Designing a minibinder for an Actinomycetes protein

The target is a predicted transcriptional regulator from Actinomycetes.

Target sequence: MTDMRNEMASEYLTTVQVAGLLNQAAGTLRYWRHEGIGPKSFKLGRSVRYRRADIEAWVTEQYEATAVGGTEAEASGLSPNGLRTAA

Starting binder sequence: SDLMDKIKDLAEDVKDEESLIKFISKVAELIKKEGKKNINAKFADELFDILKKEFKKNPSAVKLVVKEAEKLSDDGVSFFVDIVEEAAEEILQ

Folding the sequences together gives this model.
Amino acid sequence: MTDMRNEMASEYLTTVQVAGLLNQAAGTLRYWRHEGIGPKSFKLGRSVRYRRADIEAWVTEQYEATAVGGTEAEASGLSPNGLRTAA
Amino acid sequence: SDLMDKIKDLAEDVKDEESLIKFISKVAELIKKEGKKNINAKFADELFDILKKEFKKNPSAVKLVVKEAEKLSDDGVSFFVDIVEEAAEEILQ
Repeated sequence: MTDMRNEMASEYLTTVQVAGLLNQAAGTLRYWRHEGIGPKSFKLGRSVRYRRADIEAWVTEQYEATAVGGTEAEASGLSPNGLRTAA
Repeated sequence: SDLMDKIKDLAEDVKDEESLIKFISKVAELIKKEGKKNINAKFADELFDILKKEFKKNPSAVKLVVKEAEKLSDDGVSFFVDIVEEAAEEILQ
């Protein structure tokens, strides 16, 4: 997985741009904002915008709250900072 | 008979700038009255698509529609105002 798309993203994203980045329907983002959940959003003038940093923070929170597929016992072979043991 | 069906019925009356402004007011009233239990992601997508479609038919009305929508101060319709503004942004850009 590369960050090439993130390198091209602006600091302030539209609802449609965020939906594309998160592989979600735009209506999902609109609904989340209505509910006060999902990534933090705000009005820049008339326009709903998302800060890139807030998107990243929210994704990290979802990952940490809900991730499966790794084990904490298996993760002891990896440091908390993600470094791998070289062979 | 859900909320989206009522909104689609109201959209059939939109023919010009004046009826589009009236449509916006009527939809806001419906959402305020019935919206809490009916709003979900699919509803948000469909509402956005309807607004964009009507704005494309009446592009000269878009600035007035945004101005009228922004007069709606009730937090029960802030969701709708956001979508009106988003649809307008797409048409004006």

All structures here are models, and the changes in binding estimated from them have not been tested by experiment.

The binder's Ile39 lies in a loop and rests against the target's Tyr31 and His34. What does the substitution I39V do?

Prediction: The modelled interaction gets weaker, and the starting binder remains the template for the next design. The variant cannot be placed reliably on the target. Valine is one carbon smaller and may reach the two rings less well.

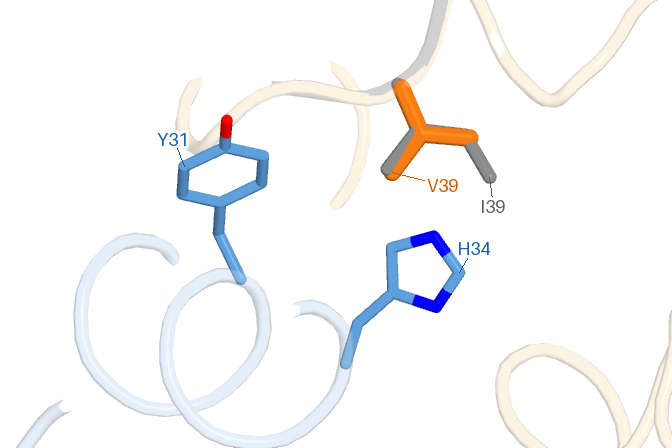
I39V is shown with the old side chain in gray, the new one in orange and the target's Tyr31 and His34 in blue. Only one of the repeated predictions is pictured each time, with dashes for its possible hydrogen bonds; the discussion ignores those that don't recur across predictions.

Glu70, in the binder's fourth helix, lies against the target's Arg46 and forms a salt bridge with it. How does E70D fare?

Prediction: This design is predicted to bind more tightly and becomes the template. Asp70 keeps both interactions, so the contacts do not explain the gain. Possibly the shorter side chain gives up less freedom when it pairs with arginine.

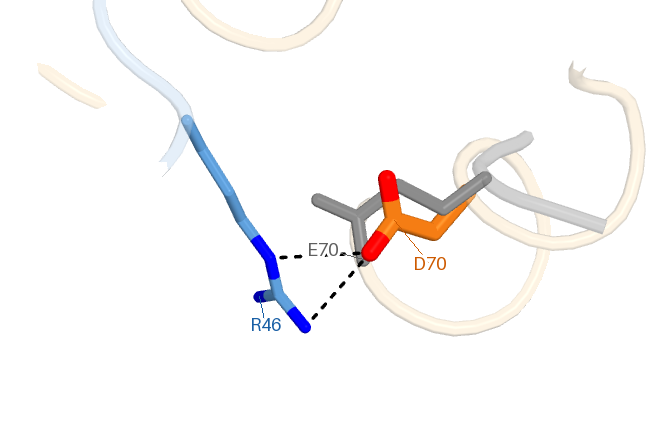
E70D appears beside the target's Arg46.

Val66, in the same binder helix, also touches the target's Arg46. What follows from V66Q?

Prediction: Predicted binding is stronger, and the substitution is kept. Gln66 maintains the contact, while the binder's Glu85 moves its salt bridge from the target's Lys43 to Arg46. A polar amide may be a better neighbour for arginine than valine's methyl groups.

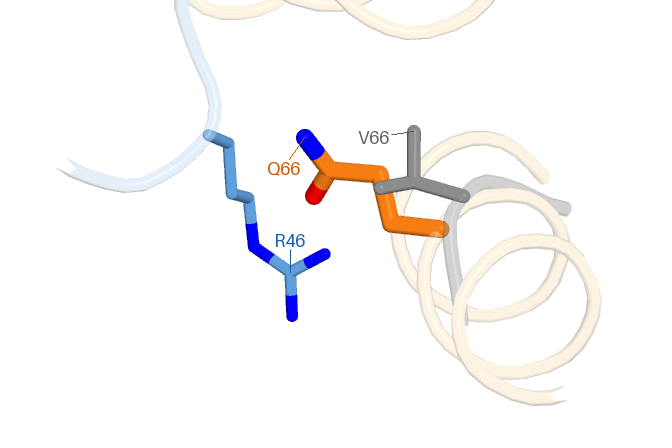
V66Q is drawn with the target's Arg46.

The binder's loop residue Asn40 only grazes the target's Tyr31. What happens when N40W puts a large aromatic group there?

Prediction: The modelled interaction gets much weaker, so the template stands. Trp40 still hardly meets Tyr31, and the binder's Asp45 no longer nestles against the target's Gly27. The added bulk may disturb the fit of the adjoining helix.

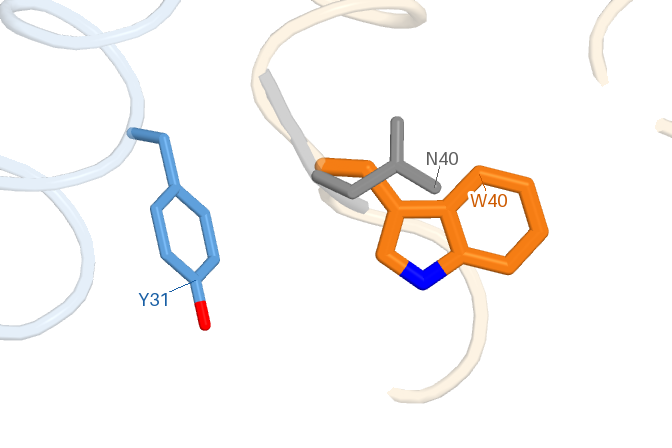
N40W is shown near the target's Tyr31.

In the binder's fifth helix, Phe79 contacts the target's His34, while Glu89 makes a hydrogen bond to the target's Ser47 and a salt bridge with its Arg49. What is the effect of F79H and E89L together with N40M, at the loop position that skims the target's Tyr31?

Prediction: The design is predicted to bind far more weakly and is set aside. The binder sits differently, with His79 against the target's Ser47, Leu89 just brushing its His34, and Met40 making no lasting contact. Losing the polar links of Glu89 may contribute, but the three effects cannot be separated.

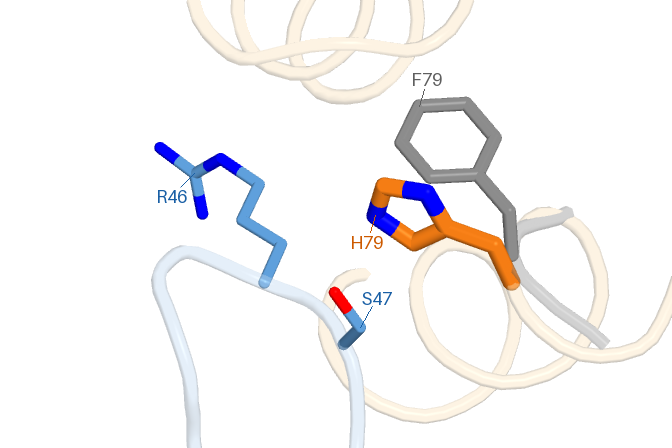
F79H is shown with the target's Arg46 and Ser47, with the old binder overlaid on the new pose.

What if the binder's Phe79, which leans on the target's His34, changes alone through F79L?

Prediction: Predicted binding is about the same, and the template keeps phenylalanine. Leu79 touches the target's Arg30 as well as His34. This suggests that a sizeable hydrophobic side chain can serve here without an aromatic ring.

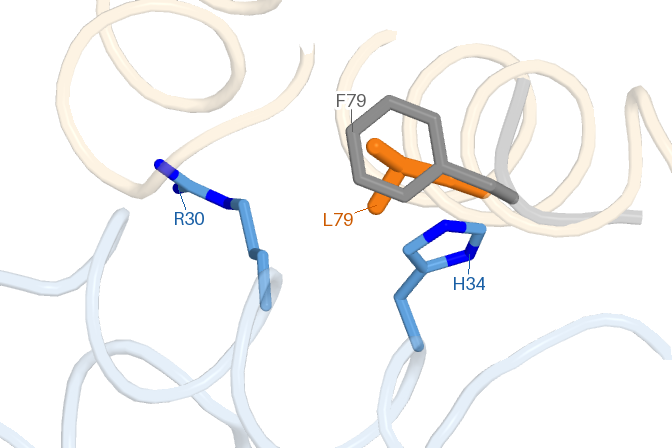
F79L appears with the target's Arg30 and His34.

The binder's Glu89 engages the target's Ser47 and Arg49. How does E89Q, similar in size but uncharged, compare?

Prediction: Predicted binding is weaker, so glutamate stays. Gln89 makes neither the salt bridge nor the hydrogen bond and scarcely reaches Ser47. The binder's Gln66 also loses contact with the target's Arg46. The negative charge probably helps secure this end of the helix against the target's strand.

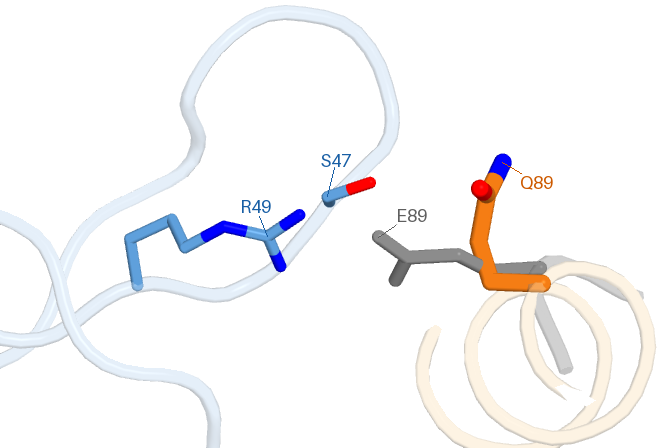
E89Q is drawn with the target's Ser47 and Arg49.

The binder's Asn40 grazes the target's Tyr31, Ala41 in its third helix touches the target's Thr28, and Glu85 in its fifth lies against and pairs with the target's Arg46. What do N40S, A41P and E85N do together?

Prediction: The modelled interaction gets stronger, and all three enter the template. Pro41 contacts both Thr28 and Tyr31, Ser40 remains marginal, and Asn85 stays against Arg46 without a salt bridge. Proline's rigid ring may add packing and steady the start of the helix, although no design tests A41P alone.

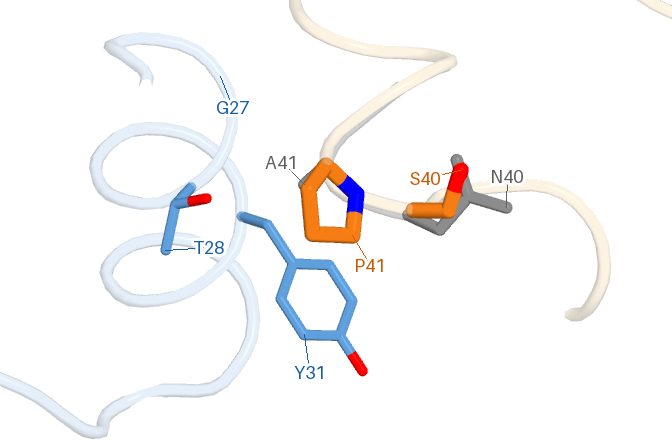
A41P and N40S are shown with the target's Gly27, Thr28 and Tyr31.

The binder's Pro41 now rests on the target's Thr28 and Tyr31, its Gln66 touches the target's Arg46, and its fifth-helix Glu86 forms a salt bridge with the target's Arg30. What comes of P41L, Q66D and E86Q?

Prediction: Predicted binding is much weaker, and none is kept. No dependable arrangement of the complex emerges, so the new contacts are unknown. Removing the proline ring and neutralising a partner of Arg30 are both plausible causes.

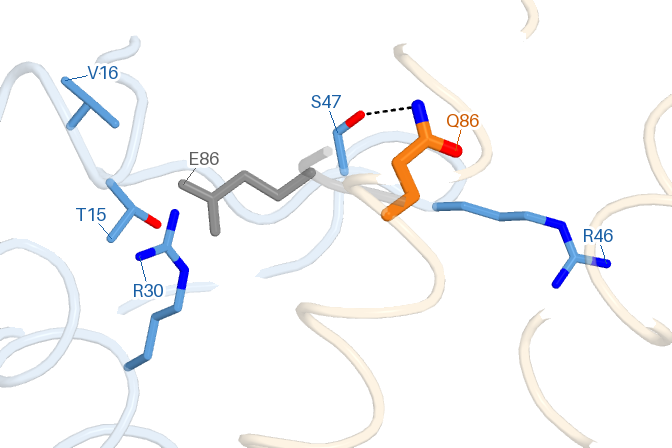
E86Q appears with the target's Thr15, Val16, Arg30, Arg46 and Ser47.

Ile50, in the binder's third helix, has no consistent contact with the target. How does the more polar I50T fare?

Prediction: The modelled interaction is essentially unchanged, and isoleucine stays. Thr50 does not engage the target either, which probably explains the small effect.

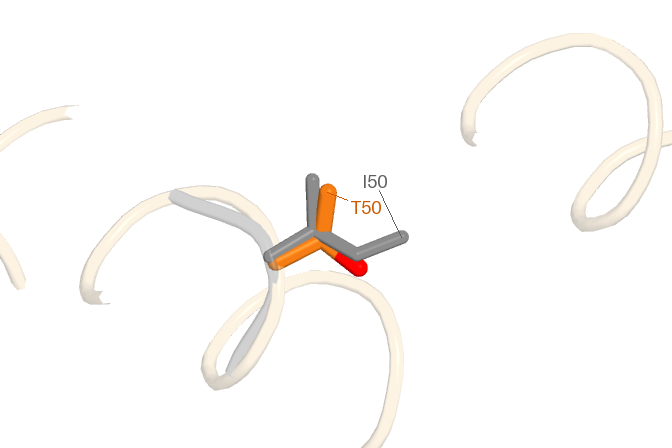
I50T is shown with no target residue close enough to draw.

Lys36, in the binder's second helix, also lies outside the interface. What does K36P do?

Prediction: The design is predicted to bind about as tightly as the template, which is retained. Pro36 gains no regular contact. Proline often disrupts helices but may be tolerated this close to a loop.

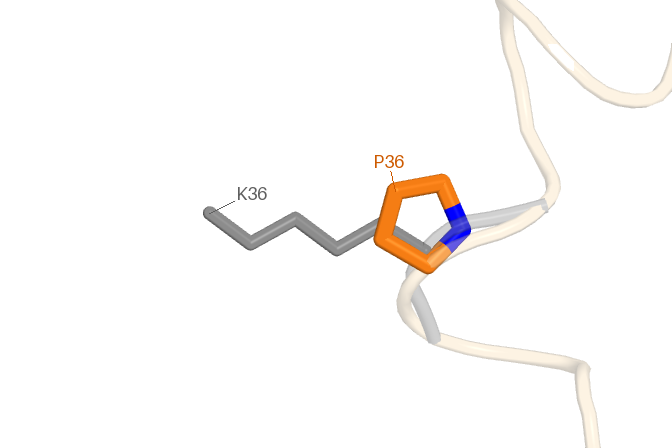
K36P appears without any nearby target residue.

The binder's Asp13, Ile21 and Asp49 sit in its first, second and third helices, none in lasting contact with the target. What is the result of D13K, I21V and D49N?

Prediction: Predicted binding holds roughly level, and the substitutions are not carried forward. All three positions remain off the interface, where even a charge reversal seems to matter little in this combination.

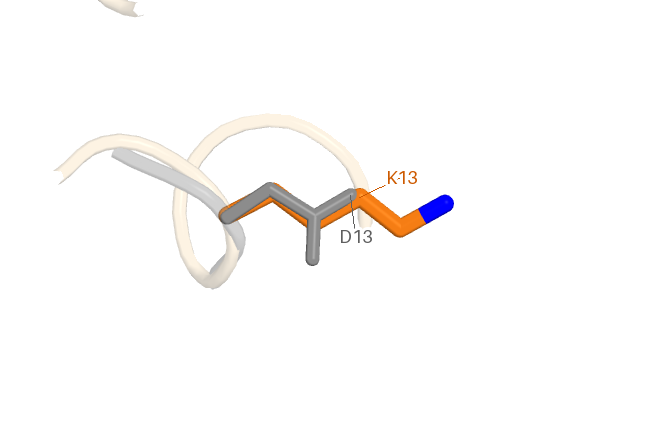
D13K is drawn with no target residue in range.

What happens when P41H alone replaces the binder's proline against the target's Thr28 and Tyr31?

Prediction: This design is predicted to bind more weakly, so proline stays. His41 keeps the contact with Thr28 but loses Tyr31. A compact, nonpolar ring appears to fit against the tyrosine better than the larger, polar imidazole.

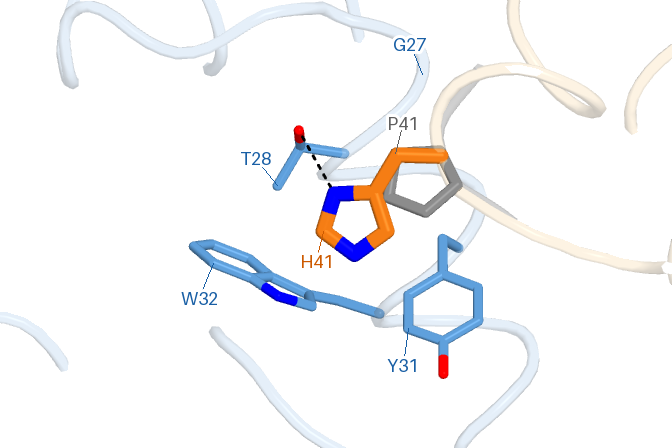
P41H is shown with the target's Gly27, Thr28, Tyr31 and Trp32.

The target's Arg30 lies against Phe48 of the binder's third helix and pairs with the binder's Glu86. How do F48Y and E86F fare alongside P41I, which replaces the proline touching the target's Thr28 and Tyr31?

Prediction: The modelled interaction gets far weaker, leaving the template as it is. Ile41 touches only Tyr31, and Tyr48 stays on Arg30. Phe86 contacts the target's Thr15, Arg30 and Val48 but cannot form a salt bridge. The binder's Ala44 loses Arg30, and its Asp45 loses both its packing and its backbone hydrogen bond with the target's Gly27. The new nonpolar contacts apparently do not repay these losses, though no single substitution can be blamed.

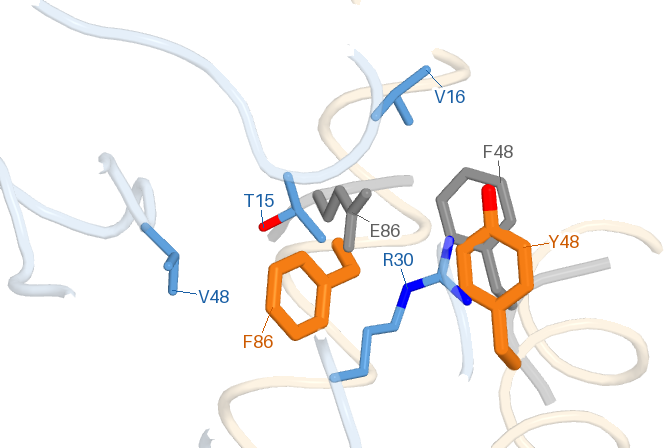
E86F and F48Y appear with the target's Thr15, Val16, Arg30 and Val48.

Asp2, early in the binder's first helix, makes no sustained contact with the target. What follows from D2N?

Prediction: There is little change in predicted binding, and the template keeps aspartate. Asn2 is also off the interface, so this charge probably contributes little.

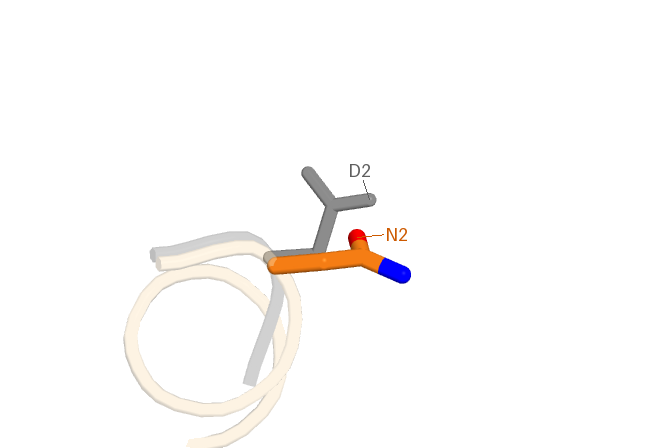
D2N is shown with no target residue near enough to include.

Asp45, in the binder's third helix, touches the target's Gly27 and hydrogen bonds to its backbone. Like the binder's Glu86, it also pairs with the target's Arg30. What do D45H and E86R do when combined with P41Q, at the position resting on the target's Thr28 and Tyr31?

Prediction: The design is predicted to bind much more weakly and is dropped. Its placement is too uncertain to assign contacts. A likely reason is that Arg30 loses both acidic partners and could face another arginine, though losing the proline may also count.

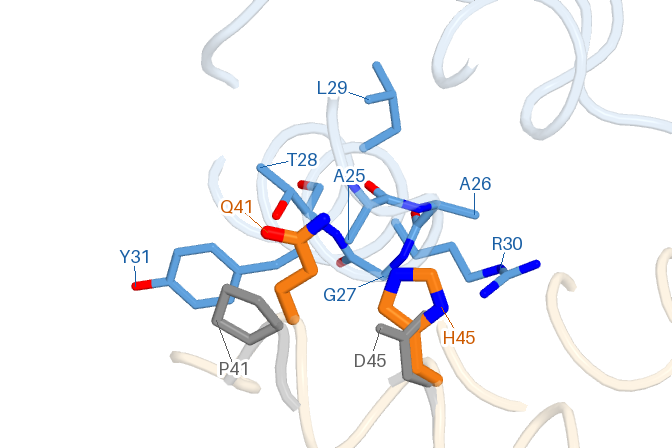
D45H and P41Q are shown with the target's Ala25 through Tyr31, with the variant overlaid on the earlier design's pose.

The best design overall carries N40S, A41P, V66Q, E70D and E85N. It is predicted to bind far more tightly than the starting binder, and its interface is modelled with confidence.

Final binder sequence: SDLMDKIKDLAEDVKDEESLIKFISKVAELIKKEGKKNISPKFADELFDILKKEFKKNPSAVKLVQKEADKLSDDGVSFFVDIVNEAAEEILQ

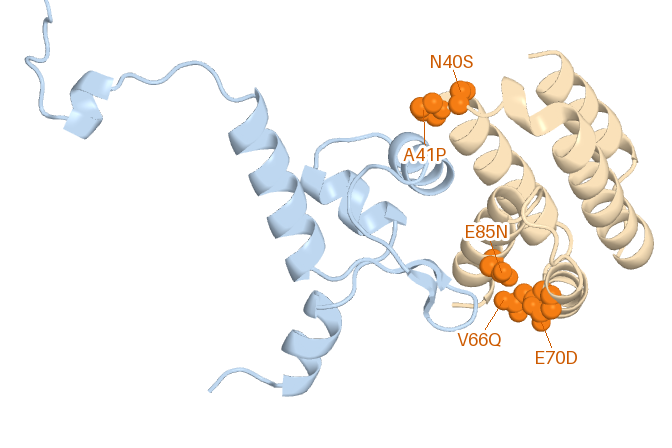
The final complex has the target in pale blue and the binder in pale orange, with side chains that differ from the start as orange spheres.

The predictions favour a binder that meets this target's basic residues with well-placed acids. The binder's Asp45 and Glu86 pair with the target's Arg30, Asp70 with its Arg46, Asp82 with its Arg33 and Lys43, and Glu89 with its Arg49. The case for charge is most direct at position 89, since positions 45 and 86 change only alongside others and position 82 is never varied. Around the target's Arg46, the favoured binder residues are a short acid at 70 and neutral amides at 66 and 85, the last tested only in combination.

Against the target's helical stretch from Gly27 to His34, the predictions favour close nonpolar packing: isoleucine at binder position 39, proline at 41, and phenylalanine or leucine at 79, with the binder's Ala44, Phe48 and Ile83 around the target's Arg30. They argue against shortening residue 39, adding bulk at 40 or 41, and removing the acids that face the target's Arg30 and Arg49. The substitutions tried away from the interface offer no predicted gain.